The starting design is a nanobody set against a phage capsid protein from Brachyspira.

Target: MVHGQVIKQGISIDTANPPKPYEAVYLKNVSGKAVYTSEFSGNLFIGICVEEPVIYGTEVEGVVDASVGVCYEGIVDVKVAEAVNPTDVITPTASGFKKATSQQIPCGKVLRAAKSANDLTTIILVQQIAVPA

Starting binder: DVQLVESGGGSVQAGGSLRLSCAASGRTLSTLNMAWFRQAPGKEREFVVAIFRRLDWTSYADSVKGRFTISVDNAKDTVYLQMNSLKPEDTAVYYCAAADFRQLSWDDSGYWGLGTQVTVSS

In silico complex, binder last:
């Protein structure tokens, strides 16, 4: 479920670690081209994948063109790696979305409880990319 | 391209107060998450407090809750740390840190000041 801002675009994706619905999407540089990946890369987080990517290109050296929808701001469902409660602040980690620790920067706030790893929760996501006014 | 300059450090007796300032330049505070860290000699740098403006959320380390308060003056692009009821164990160099609100860690590509010394004597 998404009530936030979504950019749906054609872009290259990492075939070993493709963007996955409800999971974090990160930016990766492959030979000067922007590539979206699910492989954790801290400060290169750009948003939440909202639908299964639709591949339309041919894979070349681990990269393929696809249509990818990414929520970068607002209300969005995410898969958690642990139990969370409303008002918890959350951040993506290498093992999935977790409550942010004191040394981590949260990307959003939890809006509903989720009881265990791999459950979905709903968050309000802080804007992850700049957009024209 | 963000510069951070801490000030307000000094020596105080236990139980006293100090107010630290961190002036930011190069970007407005509205695009930054701000934090204070501290490092005592021979110890690892430790988190003190952060303010996450876009989330309207402030996180304090347990050791300073109720004694320290972070605040922001947007007009001056300055972050403050009010430190009350100071203890000798608060003695450290205090660092201001900033990160773009989209960043997920302070260390990787954050901005850091040079620090200001706080000394609390018994």
């Amino acid at each position: 479920m998404v009530h936030g801002q979504v950019i749906k675009q054609g872009i290259s994706i990492d075939t070993a670690n493709p963007p996955k619905p409800y999971e974090a999407v990160y930016l990766k540089n492959v030979s000067g081209k922007a590539v979206y990946t699910s492989e954790f890369s801290g400060n290169l987080f750009i948003g939440i994948c909202v639908e299964e990517p639709v591949i339309y290109g041919t894979e070349v050296e681990g990269v393929v063109d696809a249509s990818v929808g990414v929520c970068y701001e607002g209300i969005v469902d995410v898969k958690v790696a642990e139990a969370v409660n409303p008002t918890d602040v959350i951040t993506p980690t290498a093992s999935g979305f977790k409550k942010a620790t004191s040394q981590q920067i949260p990307c959003g706030k939890v809006l509903r409880a989720a009881k265990s790893a791999n459950d979905l929760t709903t968050i309000i996501l802080v804007q992850q990319i700049a957009v024209p006014a | 391209d963000v510069q951070l300059v801490e000030s307000g450090g000094g020596s105080v007796q236990a139980g006293g107060s100090l107010r630290l300032s961190c002036a930011a330049s190069g970007r407005t505070l509205s695009t930054l998450n701000m934090a204070w860290f501290r490092q005592a000699p021979g110890k690892e740098r430790e988190f003190v407090v952060a303010i996450f403006r876009r989330l309207d959320w402030t996180s304090y380390a347990d050791s300073v809750k109720g004694r320290f308060t972070i605040s922001v003056d947007n007009a001056k692009d300055t972050v403050y740390l009010q430190m009350n009821s100071l203890k000798p164990e608060d003695t450290a160099v205090y660092y201001c840190a900033a990160a773009d609100f989209r960043q997920l860690s302070w260390d990787d590509s954050g901005y850091w000041g040079l620090g200001t010394q706080v000394t609390v004597s018994s």

Structures and outcomes alike are computed, with each substitution's effect inferred from a predicted interface rather than measured. Numbering is sequential along each chain, and residues are the binder's unless marked as the target's.

In CDR2, Phe52, Leu55 and Trp57 gather around target Pro106. In CDR3, Phe101 and Arg102 lie against target Gln127, while Leu104 reaches target Phe45 and Pro92. Each mutant is made from the template, the best design so far.

Problem: Should leucine in place of Phe101, with asparagine in place of Ser109, bind worse than the template?

Solution: Yes, it is predicted to bind worse. Phe101 rests on target Val126 and Gln127, and Ser109 hydrogen-bonds to target Asn43. The mutant cannot be placed reliably, so the fate of these contacts is unknown.

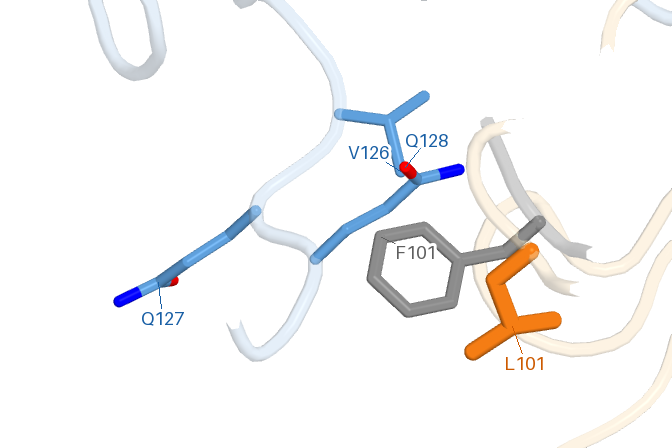
Leucine (orange) in place of Phe101 (gray), with target Val126, Gln127 and Gln128 (blue). These views use one predicted model apiece and draw its polar contacts as dashes; the text goes by what most predictions agree on, which may be fewer bonds.

Problem: Explain what phenylalanine in place of Leu55 and tyrosine in place of Phe101 do to binding.

Solution: They impair predicted binding. Leu55 fits against target Pro106, Gly108, Lys109 and Val126. A ring might crowd that patch, but no dependable pose emerges.

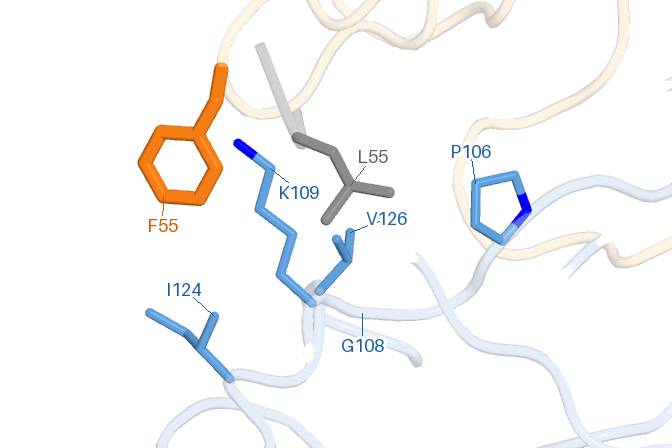
Phenylalanine in place of Leu55, overlaid on the template's pose, with target Pro106 and Val126.

Problem: Do tyrosine in place of Leu32 and glycine in place of Arg102 push affinity up or down?

Solution: Up, by prediction, and this becomes the template. Arginine's contacts with target Gln127 and Gln128 give way to a backbone hydrogen bond between Gly102 and target Phe45, although two backbone bonds to target Asn43 disappear. Glycine may let the loop approach the strand. Neither residue at 32 makes steady contact here, but the substitutions are not tested apart.

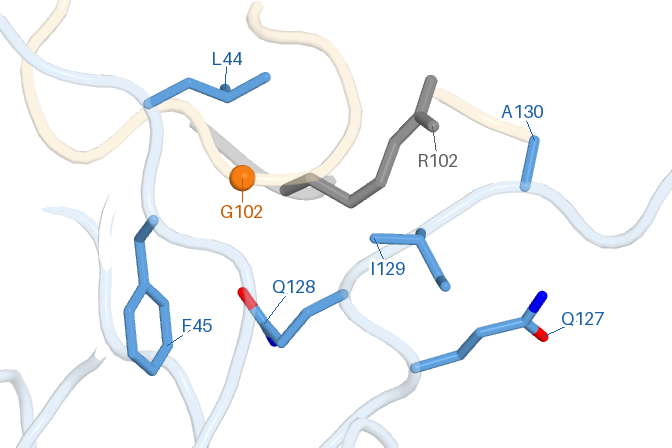
Glycine in place of Arg102, with target Phe45, Gln127 and Gln128.

Problem: Predict how serine in place of Leu104 and arginine in place of Ser105 shift affinity.

Solution: Downward; affinity is expected to drop. Ser104 gains a backbone bond with target Ile105 but loses leucine's contacts with target Phe40, Phe45 and Pro92, a hydrophobic patch that probably suits a small polar residue poorly. Arg105 only grazes the target.

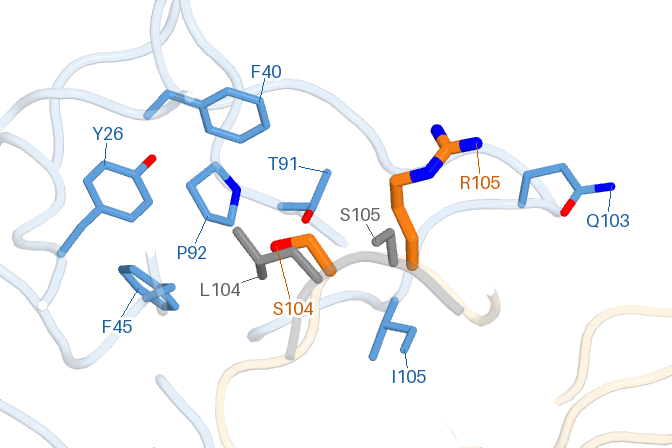
Serine and arginine in place of Leu104 and Ser105, with target Phe40, Phe45 and Ile105.

Problem: Would asparagine in place of Arg54 and tyrosine in place of Leu104 disrupt binding?

Solution: Yes, modelled binding weakens. In the template, Arg54 leans on target Val126. Tyrosine may be too large for leucine's site, though the mutant's placement is uncertain.

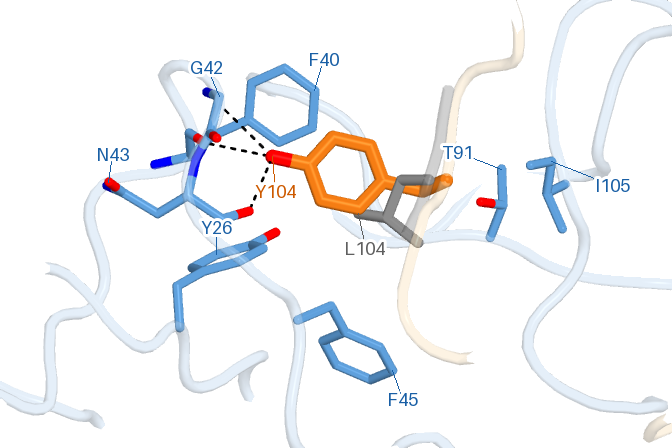
Tyrosine in place of Leu104, with target Phe40 and Phe45.

Problem: Should leucine in place of Phe101, with phenylalanine in place of Leu104, bind worse than the template?

Solution: Yes, far worse, by prediction. Phe101 lies along target residues 127 to 130. The swap yields no trustworthy pose despite keeping both positions hydrophobic, suggesting that shape matters.

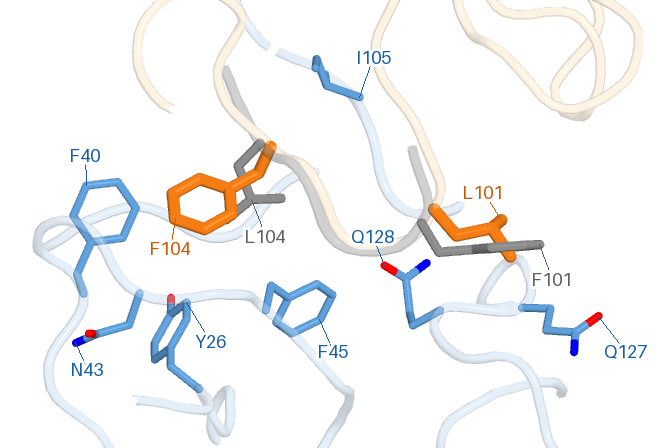
Leucine and phenylalanine in place of Phe101 and Leu104, with target Phe45 and Gln127.

Problem: Explain what methionine in place of Phe101 and phenylalanine in place of Leu104 do to binding.

Solution: They impair computed binding, and the pose is unresolved. Every mutant with a ring at 104 loses ground, hinting at crowding beside target Phe40 and Phe45, but each carries a second substitution.

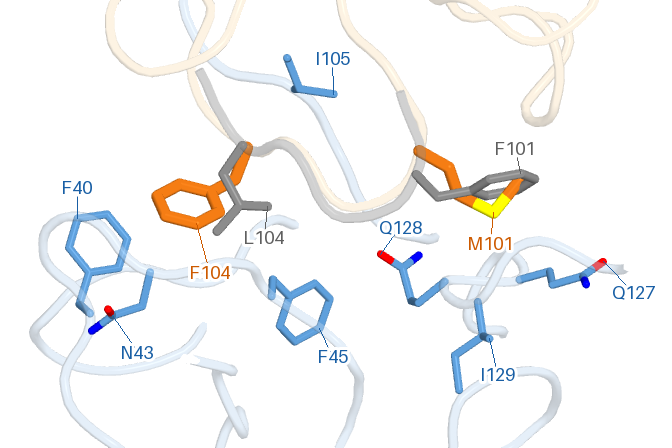
Methionine and phenylalanine in place of Phe101 and Leu104, with target Phe45 and Gln128.

Problem: In your opinion, do asparagine in place of Leu55 and isoleucine in place of Leu104 push affinity up or down?

Solution: Sharply down, as modelled. Asparagine brings a polar amide to a largely nonpolar contact with target Pro106 and Val126, while isoleucine branches differently from leucine. Without a reliable pose, either could be responsible.

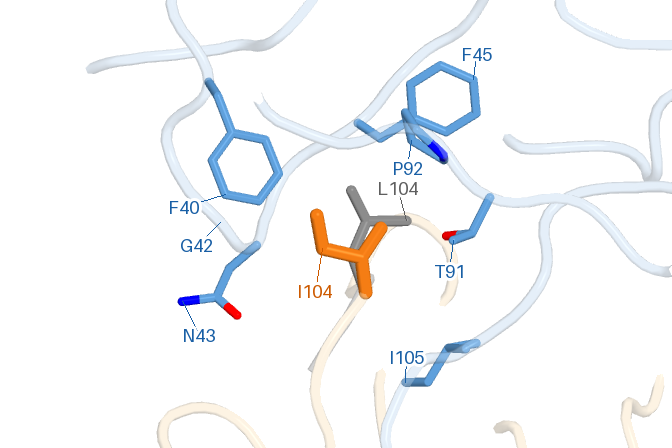
Isoleucine in place of Leu104, with target Phe40, Phe45 and Pro92.

Problem: Predict how valine in place of Asp56 and glutamate in place of Gln103 shift affinity.

Solution: Downward; predicted affinity falls. Asp56 only brushes target Lys109, as Gln103 does target Leu44 and Ile105. Such light contacts explain little, and the mutant has no clear placement.

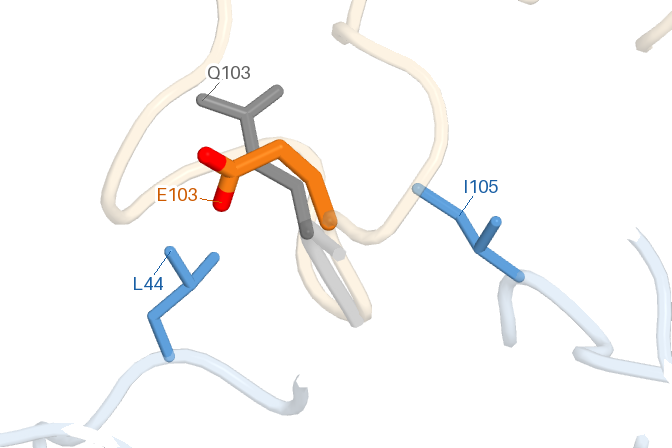
Glutamate in place of Gln103, with target Leu44 and Ile105.

Problem: Would threonine in place of Asp100 and valine in place of Leu104 disrupt binding?

Solution: No, they enhance predicted binding, and both carry forward. Val104 still meets target Phe40 and Phe45 and adds a backbone bond with target Ile105, against which Gln103 now settles. The shorter side chain may draw the loop closer. Thr100 makes no steady contact but could contribute indirectly.

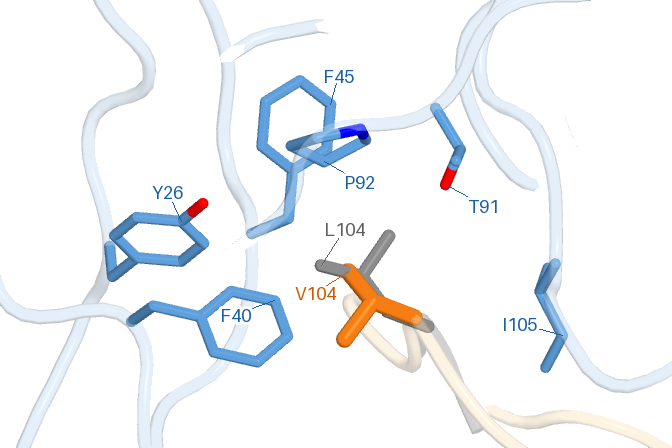
Valine in place of Leu104, with target Phe40, Phe45 and Ile105.

Problem: Should asparagine in place of Gly102, with alanine in place of Val104, bind worse than the template?

Solution: Yes, it is expected to bind far worse. Both template residues bond to the target's backbone. Asparagine may resist a conformation that glycine allows, and alanine offers less hydrophobic surface, though no credible pose confirms either idea.

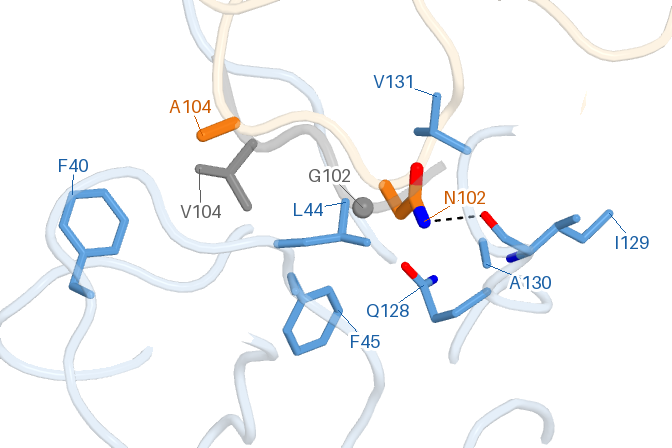
Asparagine and alanine in place of Gly102 and Val104, with target Phe40 and Phe45.

Problem: Explain what valine in place of Gln103 and leucine in place of Val104 do to binding.

Solution: They impair modelled binding. Leucine reaches target Pro92 but loses target Phe40 and the backbone bond with target Ile105, which Val103 merely skims. This fits a preference for valine at 104 without isolating it.

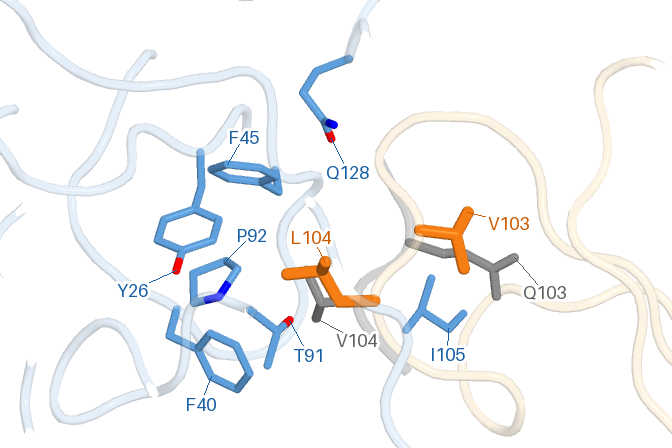
Valine and leucine in place of Gln103 and Val104, with target Phe40, Pro92 and Ile105.

Problem: Do tyrosine in place of Trp57 and leucine in place of Trp106 push affinity up or down?

Solution: Down, by prediction. Tyr57 keeps target Val89 but loses target Ala100 and Pro106. Leu106 retains contact with target Gln103 and Ile105, adding a backbone bond to the former. Losing two broad rings may outweigh that bond.

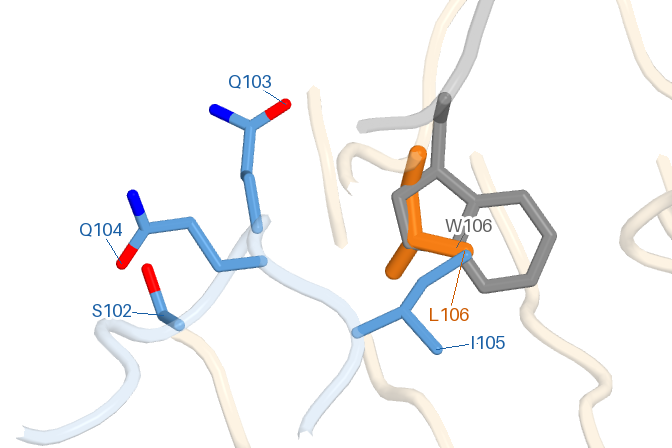
Leucine in place of Trp106, with target Gln103 and Ile105.

Problem: Predict how tryptophan in place of Arg53 and tyrosine in place of Trp57 shift affinity.

Solution: Upward; computed affinity rises, making this the template. Tyr57 again keeps only target Val89, Trp53 makes no steady contact, and Val104 gains target Pro92. These contacts leave the gain largely unexplained. Since tyrosine is tolerated here, the previous loss may stem from Leu106, unless Trp53 offsets a cost of Tyr57.

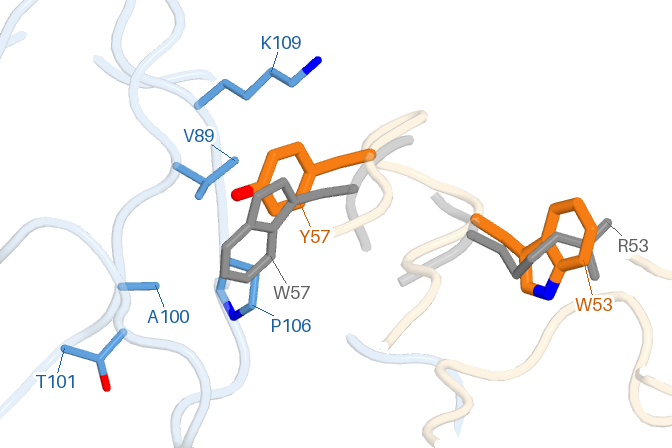
Tryptophan and tyrosine in place of Arg53 and Trp57, with target Val89 and Pro106.

Problem: Would threonine in place of Tyr32 and alanine in place of Leu55 disrupt binding?

Solution: Yes, predicted binding suffers severely. Tyr32 by now spans target Ile129, Ala130 and Val131, whereas threonine reaches only the last. Ala55 keeps the backbone bond to target Lys109 but loses target Pro106, Gly108 and Val126. Reduced packing at both sites is a plausible cause.

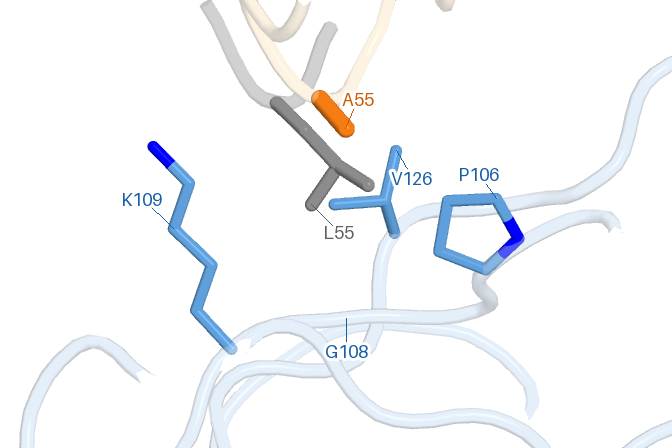
Alanine in place of Leu55, with target Pro106, Lys109 and Val126.

Problem: Should glycine in place of Asp56, with valine in place of Gln103, bind worse than the template?

Solution: Yes, far worse, as modelled. Val103 still touches target Ile105 but lacks glutamine's backbone hydrogen bond to target Gln128. Arg54 loses its salt bridge with target Glu73 and its contact with target Ile129, perhaps because Gly56 loosens CDR2.

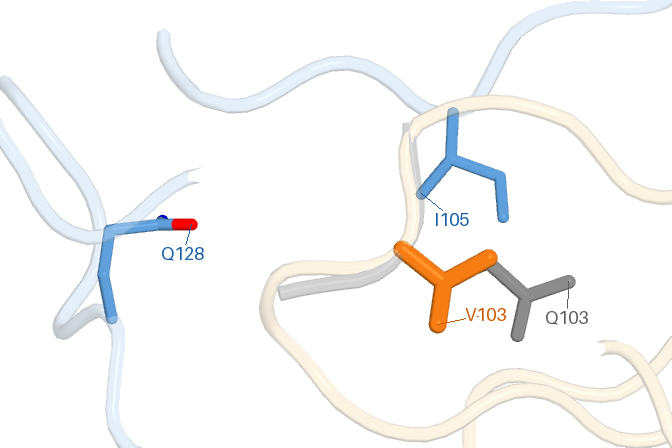
Valine in place of Gln103, with target Ile105 and Gln128.

The best design is the fourteenth mutant, carrying Tyr32, Trp53, Tyr57, Thr100, Gly102 and Val104. It is predicted to bind far better than the start, with moderate confidence in its interface.

Final binder: DVQLVESGGGSVQAGGSLRLSCAASGRTLSTYNMAWFRQAPGKEREFVVAIFWRLDYTSYADSVKGRFTISVDNAKDTVYLQMNSLKPEDTAVYYCAAATFGQVSWDDSGYWGLGTQVTVSS

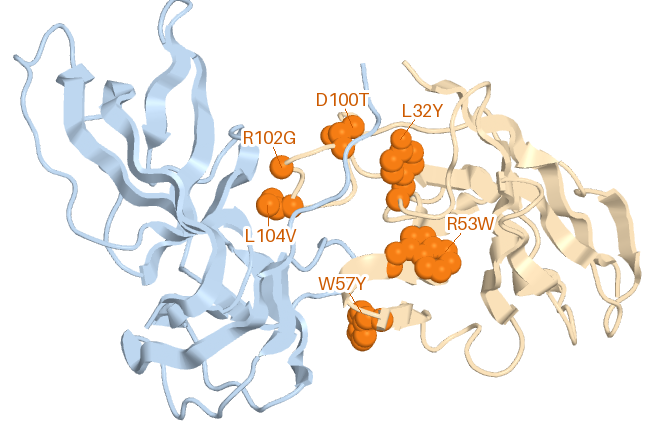
The final complex, with the target pale blue, the binder pale orange and substituted side chains as orange spheres.

The predictions favor a CDR3 that bonds backbone to backbone with target Phe45 and Ile105, using glycine at 102 and a compact hydrophobic valine at 104. Around it, they favor leucine at 55 against target Pro106 and Val126, tyrosine at 32 along target residues 129 to 131, arginine at 54 beside target Glu73, glutamine at 103, and aromatic rings at 101 and 106. Because substitutions come in pairs, each preference is an inference. The choices to avoid appear to be rings or very small side chains at 104, and small, polar or aromatic replacements for Leu55.